An arginine on a loop of the target, an ASCH domain-containing protein from Hyphomicrobiales, offered hydrogen bonds to two helices of a 93-residue minibinder. The site also included a hydrophobic patch and an acidic loop.

Target sequence: MATVDTFFIQPFRTHRKRLVPGQRVLAKTKHHALRDGERLGRTAEGLAVIHVSADDETGEVSALDVLARHGLIPEEFEEQIRAL

Starting binder: SRRERRAALRRARRLNREVQRAIRDPGSTAAELRRALARHYRGVNDLAAFDPDAWPLSLYFTVIQGEFVRHPDMPPADQKRRLRHFVRAFQAF

The predicted pose of the binder on its target:
């Protein structure tokens, strides 16, 4: 029942006139995630900096926190966050 | 489109079967498992462009990949055990 913390950047890119999730960038720490997210966010159409807490055995997510938002974030993404 | 979504789903399911084969093969190395997982992640990520419900499933990949980065010497047996939870979650999708 231990948890693990994962920090990453979730960019969004345009595909057929919708913003869709792009390739994630893992970060070693919260600080690295925020720093890299700010840098990448200056040129991204949309980007979220995310902290996920999950069960270390199953990978089941117990908490998700959006640390920063840059640009446009799809409503579908916001809905998925609220459902967690 | 529906055609694109179905094609993306078929590809992601094929890549999932490759991970399952690697999990079951006692001879699989850690590198082989991680490569199969990376291919499967790309397939699920591509699916999320056509089916937003695939996005939360892709979080399992990120959590597991983060653990492998933090524990680069994890034995293949432990990697296989953790991967089994993910492949089961995707099969329910």
């Amino acid at each position: 029942m231990a948890t693990v913390d994962t920090f990453f950047i979730q960019p969004f890119r345009t595909h057929r006139k919708r913003l869709v999730p792009g390739q994630r960038v893992l970060a070693k720490t919260k600080h690295h995630a925020l720093r890299d997210g700010e840098r990448l966010g200056r040129t991204a159409e949309g980007l979220a900096v995310i902290h996920v807490s999950a069960d270390d055995e199953t990978g089941e997510v117990s908490a998700l926190d959006v640390l920063a938002r840059h640009g446009l974030i799809p409503e579908e993404f916001e809905e998925q966050i609220r459902a967690l | 489109s529906r055609r694109e979504r179905r094609a993306a789903l078929r590809r992601a399911r094929r890549l999932n079967r490759e991970v399952q084969r690697a999990i079951r093969d006692p001879g699989s190395t850690a590198a082989e498992l991680r490569r199969a997982l990376a291919r499967h992640y790309r397939g699920v990520n591509d699916l999320a462009a056509f089916d937003p419900d695939a996005w939360p499933l892709s979080l399992y990949f990120t959590v597991i990949q983060g653990e492998f980065v933090r524990h680069p010497d994890m034995p293949p047996a432990d990697q296989k055990r953790r991967l089994r939870h993910f492949v089961r979650a995707f099969q329910a999708f």

All structures and effects on binding described here were computed, and none was tested experimentally. At the start, binder Y41 in helix 2 and S58 and T62 in helix 3 hydrogen-bonded to that arginine, target R24. Binder W55 and L59 covered the hydrophobic patch, while helix 4 met the target's acidic loop, D56 to E60.

## Variant 1: D53Y/P56N/E67H

Predicted binding was weaker with D53Y/P56N/E67H, all in helix 3. Binder Y53 lost the aspartate's hydrogen bond to target Q80, although N56 still lay against that glutamine. Binder H67 gave up the contact with target V4 and only grazed D56. Either loss may have contributed.

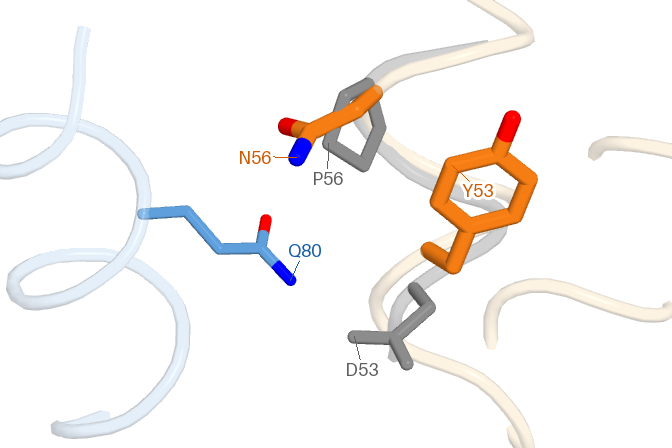
P56N and D53Y are shown near target Q80, with old side chains in gray, new ones in orange and the target's residues in blue. Dashes in these pictures mark polar contacts in a single prediction; the text follows the consensus of the predictions, so the two can differ.

## Variant 2: E67A

E67A alone was expected to give a much weaker binder. The glutamate had rested against target V4, and with alanine the binder could not be placed reliably. A longer side chain may matter here, but there were no dependable new contacts to examine.

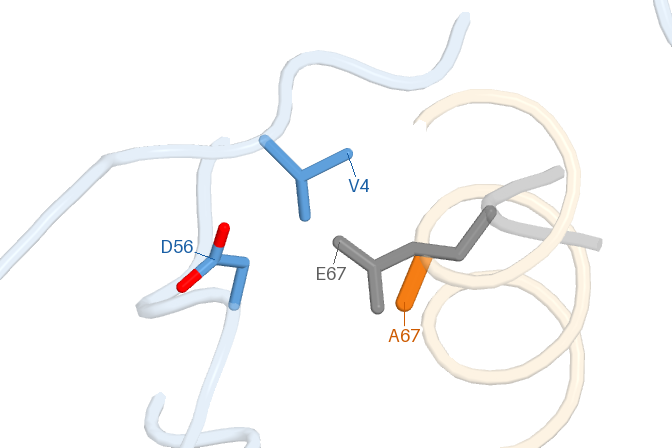
E67A is shown with target V4 and D56.

## Variant 3: P56E

The calculation disfavored P56E. The side chain's contact moved from target Q80 to L84. New backbone hydrogen bonds appeared at binder P52 and W55, but D53, E67 and H85 lost their respective contacts with target Q80, V4 and T58, which may have outweighed the gains.

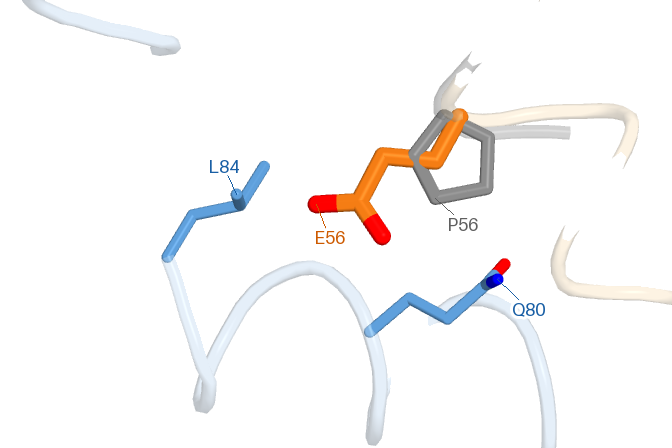
P56E is shown with target Q80 and L84.

## Variant 4: P56E/Y60R/V69E

Predicted binding was much stronger with P56E/Y60R/V69E, which replaced the start as the best design so far. Along helix 3, binder E56 again met target L84, R60 lay on target G59 and E60 as the tyrosine had, and position 69 still only brushed target L26. Binder V63 and E67 gained contacts with target G59 and D56, the latter bringing two negative charges close together.

Arginine could suit the acidic loop, though it formed no salt bridge. Since P56E alone had been disfavored, the gain presumably required at least one of the other substitutions, but the contacts did not explain its size.

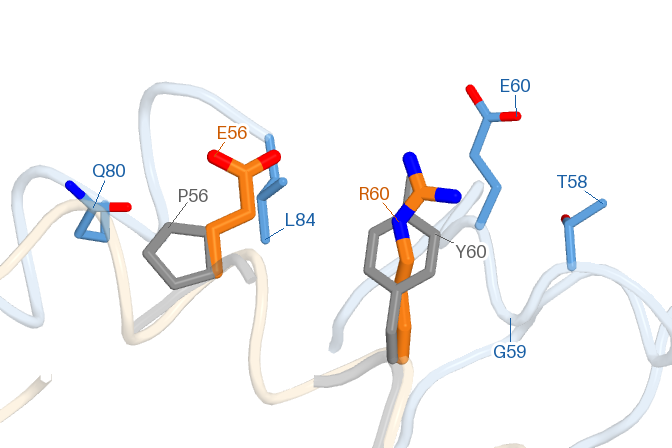
Y60R and P56E are shown with target T58, G59, E60, Q80 and L84.

## Variant 5: P52R/R60K/T62A

P52R/R60K/T62A was predicted to be strongly deleterious. Binder R52 and K60 added salt bridges to target E79 and E60. However, A62 kept only a contact with target R24, losing the threonine's hydrogen bond to it and its packing against F8 and L26. That loss in the middle of the site was a plausible cause, though not an isolated one.

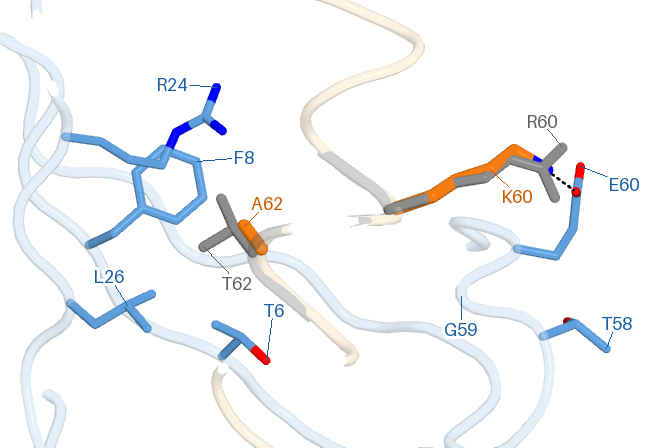
T62A and R60K are shown with target residues including F8, R24, L26 and E60.

## Variant 6: E56L/T62N/I64V

A much weaker binder was expected from E56L/T62N/I64V. Binder N62 still hydrogen-bonded to target R24 and touched F8, but no longer packed against R24 or L26. Binder L56 met target V61 instead of L84, and position 64 stayed peripheral. Binder R82 also lost a salt bridge to target E57. A hydrogen bond may be insufficient without threonine's branched shape, although the other substitutions could share the blame.

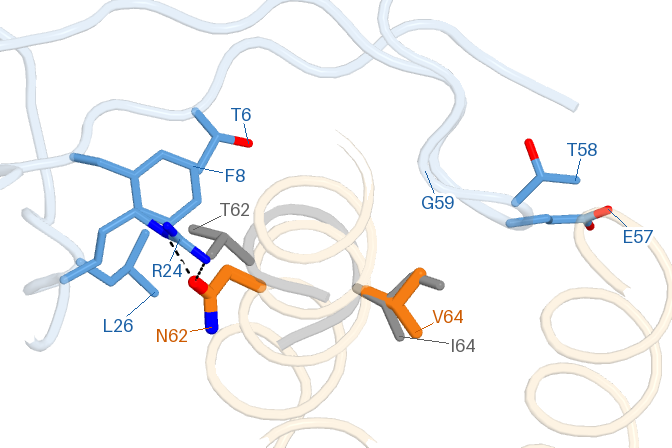
T62N and I64V are shown with target residues including F8, R24, L26 and T58.

## Variant 7: F86L

F86L, in helix 4, was predicted to be beneficial and was carried forward in the best design so far. The phenylalanine had made no consistent target contact, and the leucine only grazed target T58. Farther away, binder P52 gained a backbone hydrogen bond to target Q80. The effect may have been indirect, through the way the helices settled together.

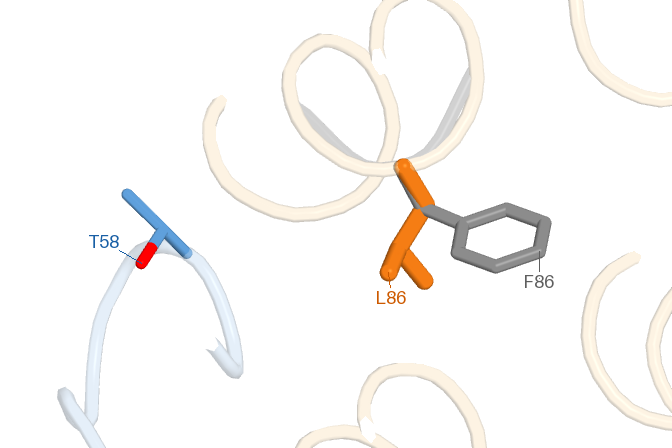
F86L is shown with target T58.

## Variant 8: A48L

Predicted binding was essentially unchanged by A48L in helix 2. Leucine packed against target P21, which alanine had hardly reached, but binder Y41 and N45 lost hydrogen bonds to the target backbone at R24 and G22. The changes may have canceled out, and alanine stayed.

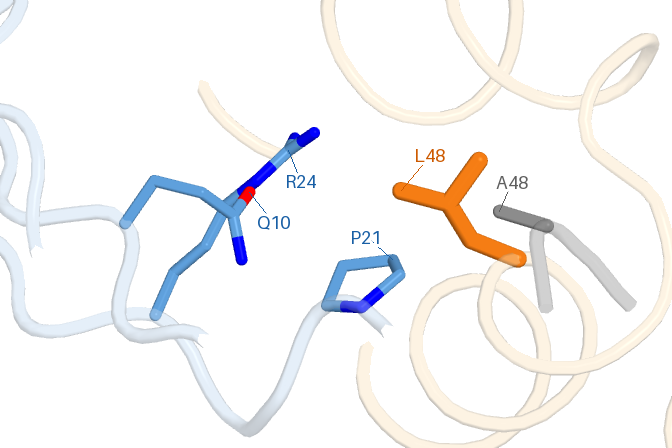
A48L is shown with target Q10, P21 and R24.

## Variant 9: R60P

R60P was predicted to be neutral and was not kept. Proline maintained the contact with target G59 but not with E60. This suggested that a positive charge at binder position 60 was not essential to the gain in variant 4.

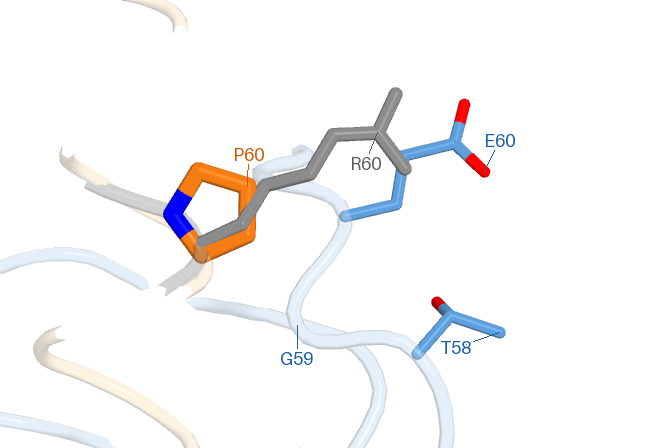
R60P is shown with target T58, G59 and E60.

## Variant 10: T62K

On its own, T62K weakened predicted binding. Lysine still lay against target F8 and R24, but lost the L26 contact and the hydrogen bond to R24. A long, positive side chain probably fitted less well beside that arginine than threonine's compact hydroxyl and methyl groups.

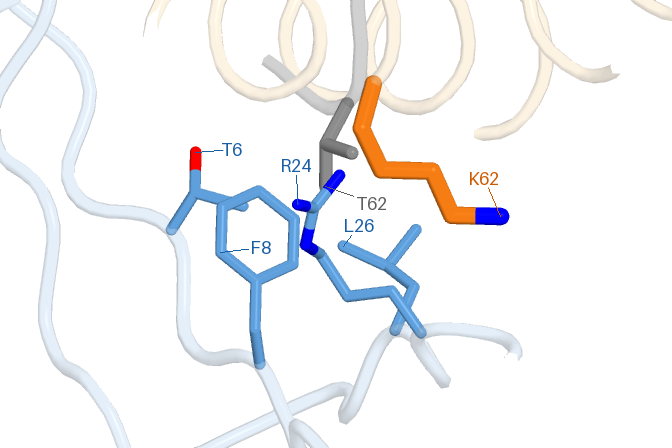
T62K is shown with target T6, F8, R24 and L26.

## Variant 11: R42K

The calculation was indifferent to R42K in helix 2, so arginine remained. It had only skimmed target Q23, and lysine made no lasting contact, leaving the interface much as before.

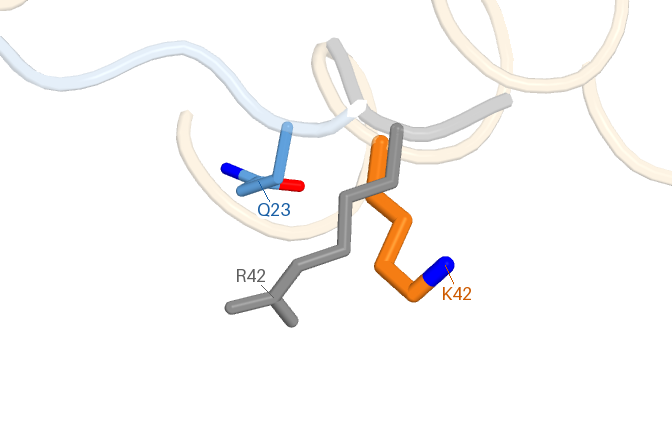
R42K is shown with target Q23.

## Variant 12: E69T

E69T left predicted binding about the same and was not adopted. Threonine lost the glutamate's marginal contact with target L26. The gain in variant 4 therefore seemed not to require a negative charge at this binder position.

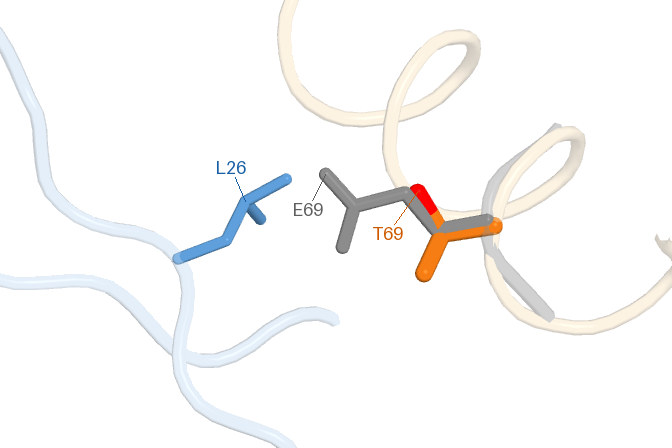
E69T is shown with target L26.

## Variant 13: L59V/E67K/L86V

L59V/E67K/L86V was disfavored by the calculation. Binder V59 kept target F8 but exchanged V61 for V52, while position 86 remained marginal. Binder K67 replaced the like-charge pairing with a salt bridge to target D56, yet left V4. Helix 2 also lost three hydrogen bonds to the target, so better charge matching apparently did not offset the other changes.

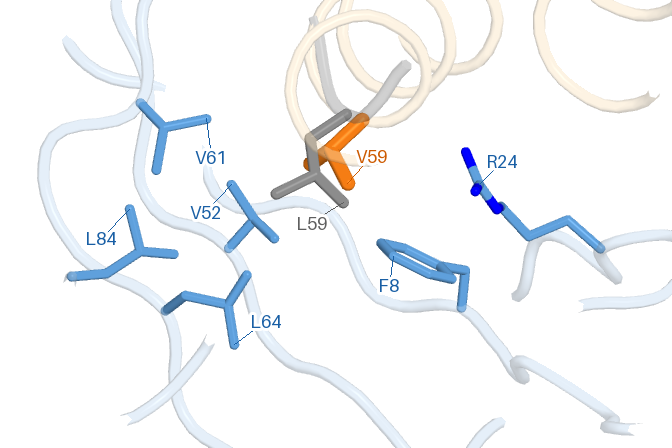
L59V is shown with target residues including F8, V52, V61 and L64.

## Variant 14: A48Y/A49M/E56F

A48Y/A49M/E56F was expected to bind about as well as the best design so far and was set aside. The larger side chains added packing: Y48 on target V20 and P21, M49 on H15, and F56 on Q80. Binder E4 and F50 lost their contacts with target H15, perhaps balancing those additions.

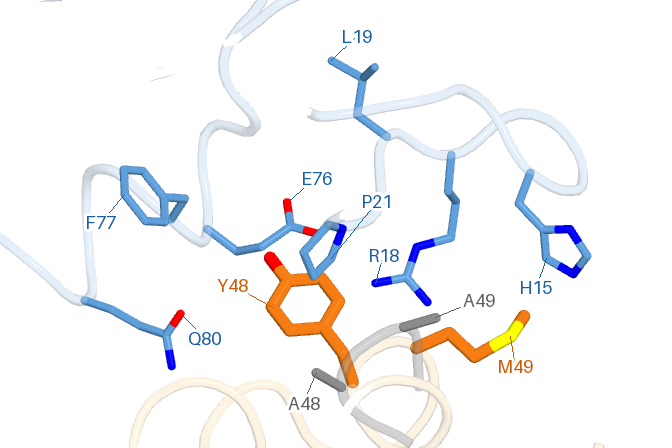
A48Y and A49M are shown with target residues including H15, R18 and P21.

## Variant 15: Q91E

Q91E, near the end of helix 4, was predicted to be neutral and was not retained. Neither side chain made a consistent contact with the target.

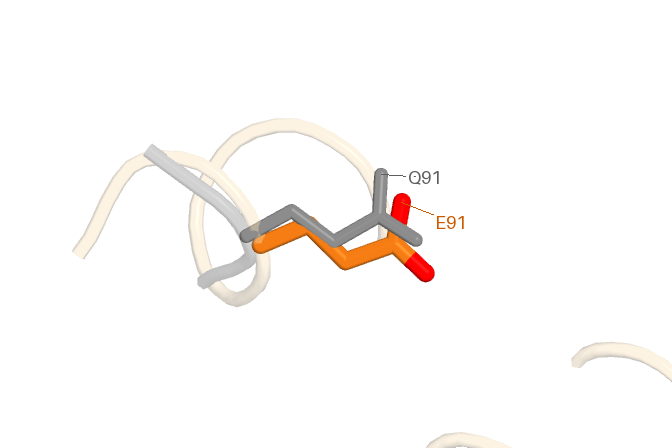
Q91E is shown with no target residue near enough to draw.

## Variant 16: E56V/L59E/R60N

Predicted binding was weaker for E56V/L59E/R60N. Binder V56 lost touch with target L84, and N60 kept only target G59. Binder E59 no longer packed against target F8 and V61 as leucine had. Placing a charge on this hydrophobic patch was a likely cost, though it was not tested alone.

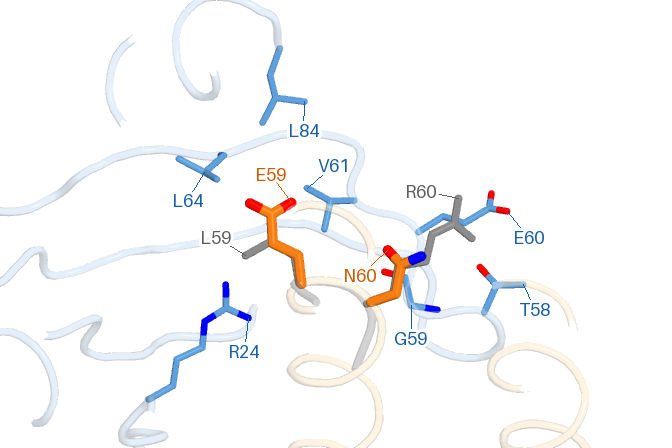
L59E and R60N are shown with target residues including R24, G59, E60, V61 and L64.

## Variant 17: N45M

N45M in helix 2 was neither favored nor disfavored by the calculation, and asparagine stayed. A hydrogen bond to the backbone of target G22 gave way to packing against P21, apparently an even exchange.

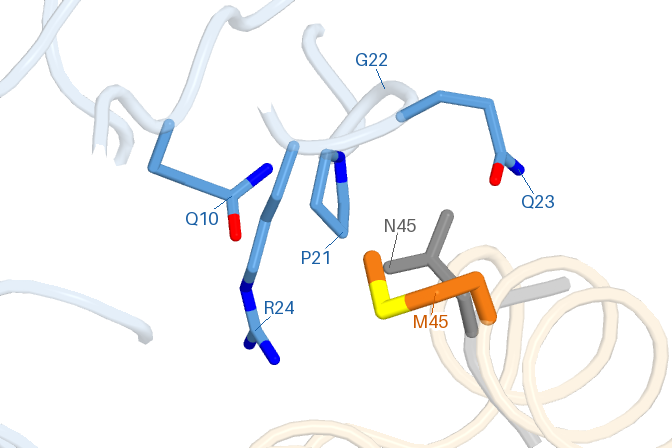
N45M is shown with target Q10 and P21 through R24.

## Variant 18: E4Y

E4Y in helix 1 made little difference to predicted binding and was not kept. Glutamate had formed a salt bridge with target R16 and a hydrogen bond with H15. Tyrosine instead lay against R16 and hydrogen-bonded to it, which seemed to serve equally well.

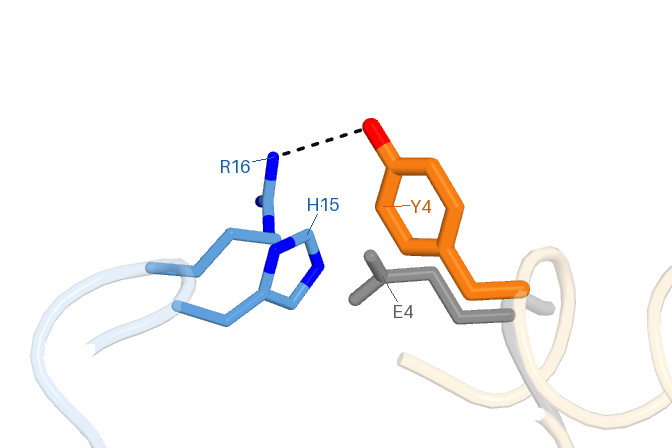
E4Y is shown with target H15 and R16.

## The resulting design and the target's preferences

The best design overall was variant 7, carrying P56E/Y60R/V69E/F86L. It was expected to be a much stronger binder than the start, and its interface was modeled with confidence.

Final binder: SRRERRAALRRARRLNREVQRAIRDPGSTAAELRRALARHYRGVNDLAAFDPDAWELSLRFTVIQGEFERHPDMPPADQKRRLRHLVRAFQAF

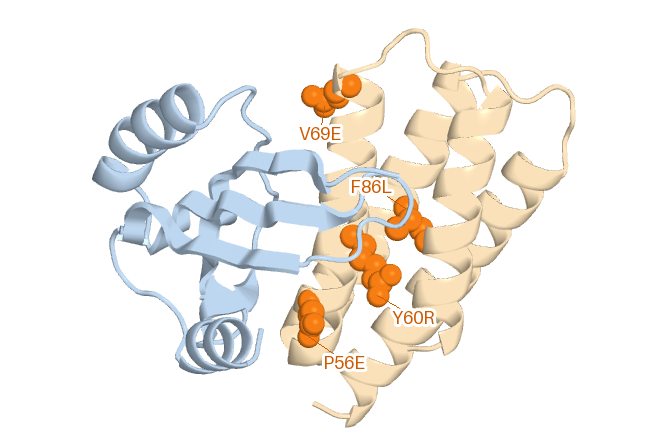
The final complex is shown with the target in pale blue, the binder in pale orange and side chains that differ from the start as orange spheres.

The predictions favored an interface centered on binder helix 3. Threonine at position 62 both hydrogen-bonded to target R24 and packed against F8 and L26, and every variant replacing it was disfavored. Leucine at 59 appeared to suit target F8 and V61, although it was replaced only in combinations. Glutamate at 67, reaching target V4, was preferred despite the nearby D56. Binder W55 on the hydrophobic patch, Y41 and S58 at target R24, and R81 and R82 at the acidic loop also carried contacts, but were never varied.

The calculation favored leucine over phenylalanine at binder position 86, and E56, R60 and E69 as a set, although the last two each tolerated a replacement. Binder positions 4, 42, 45, 48 and 91 accepted substitutions without predicted benefit. The predictions argued against shortening E67 to alanine, putting a charge at 59 or 62, and giving up central packing in exchange for extra salt bridges.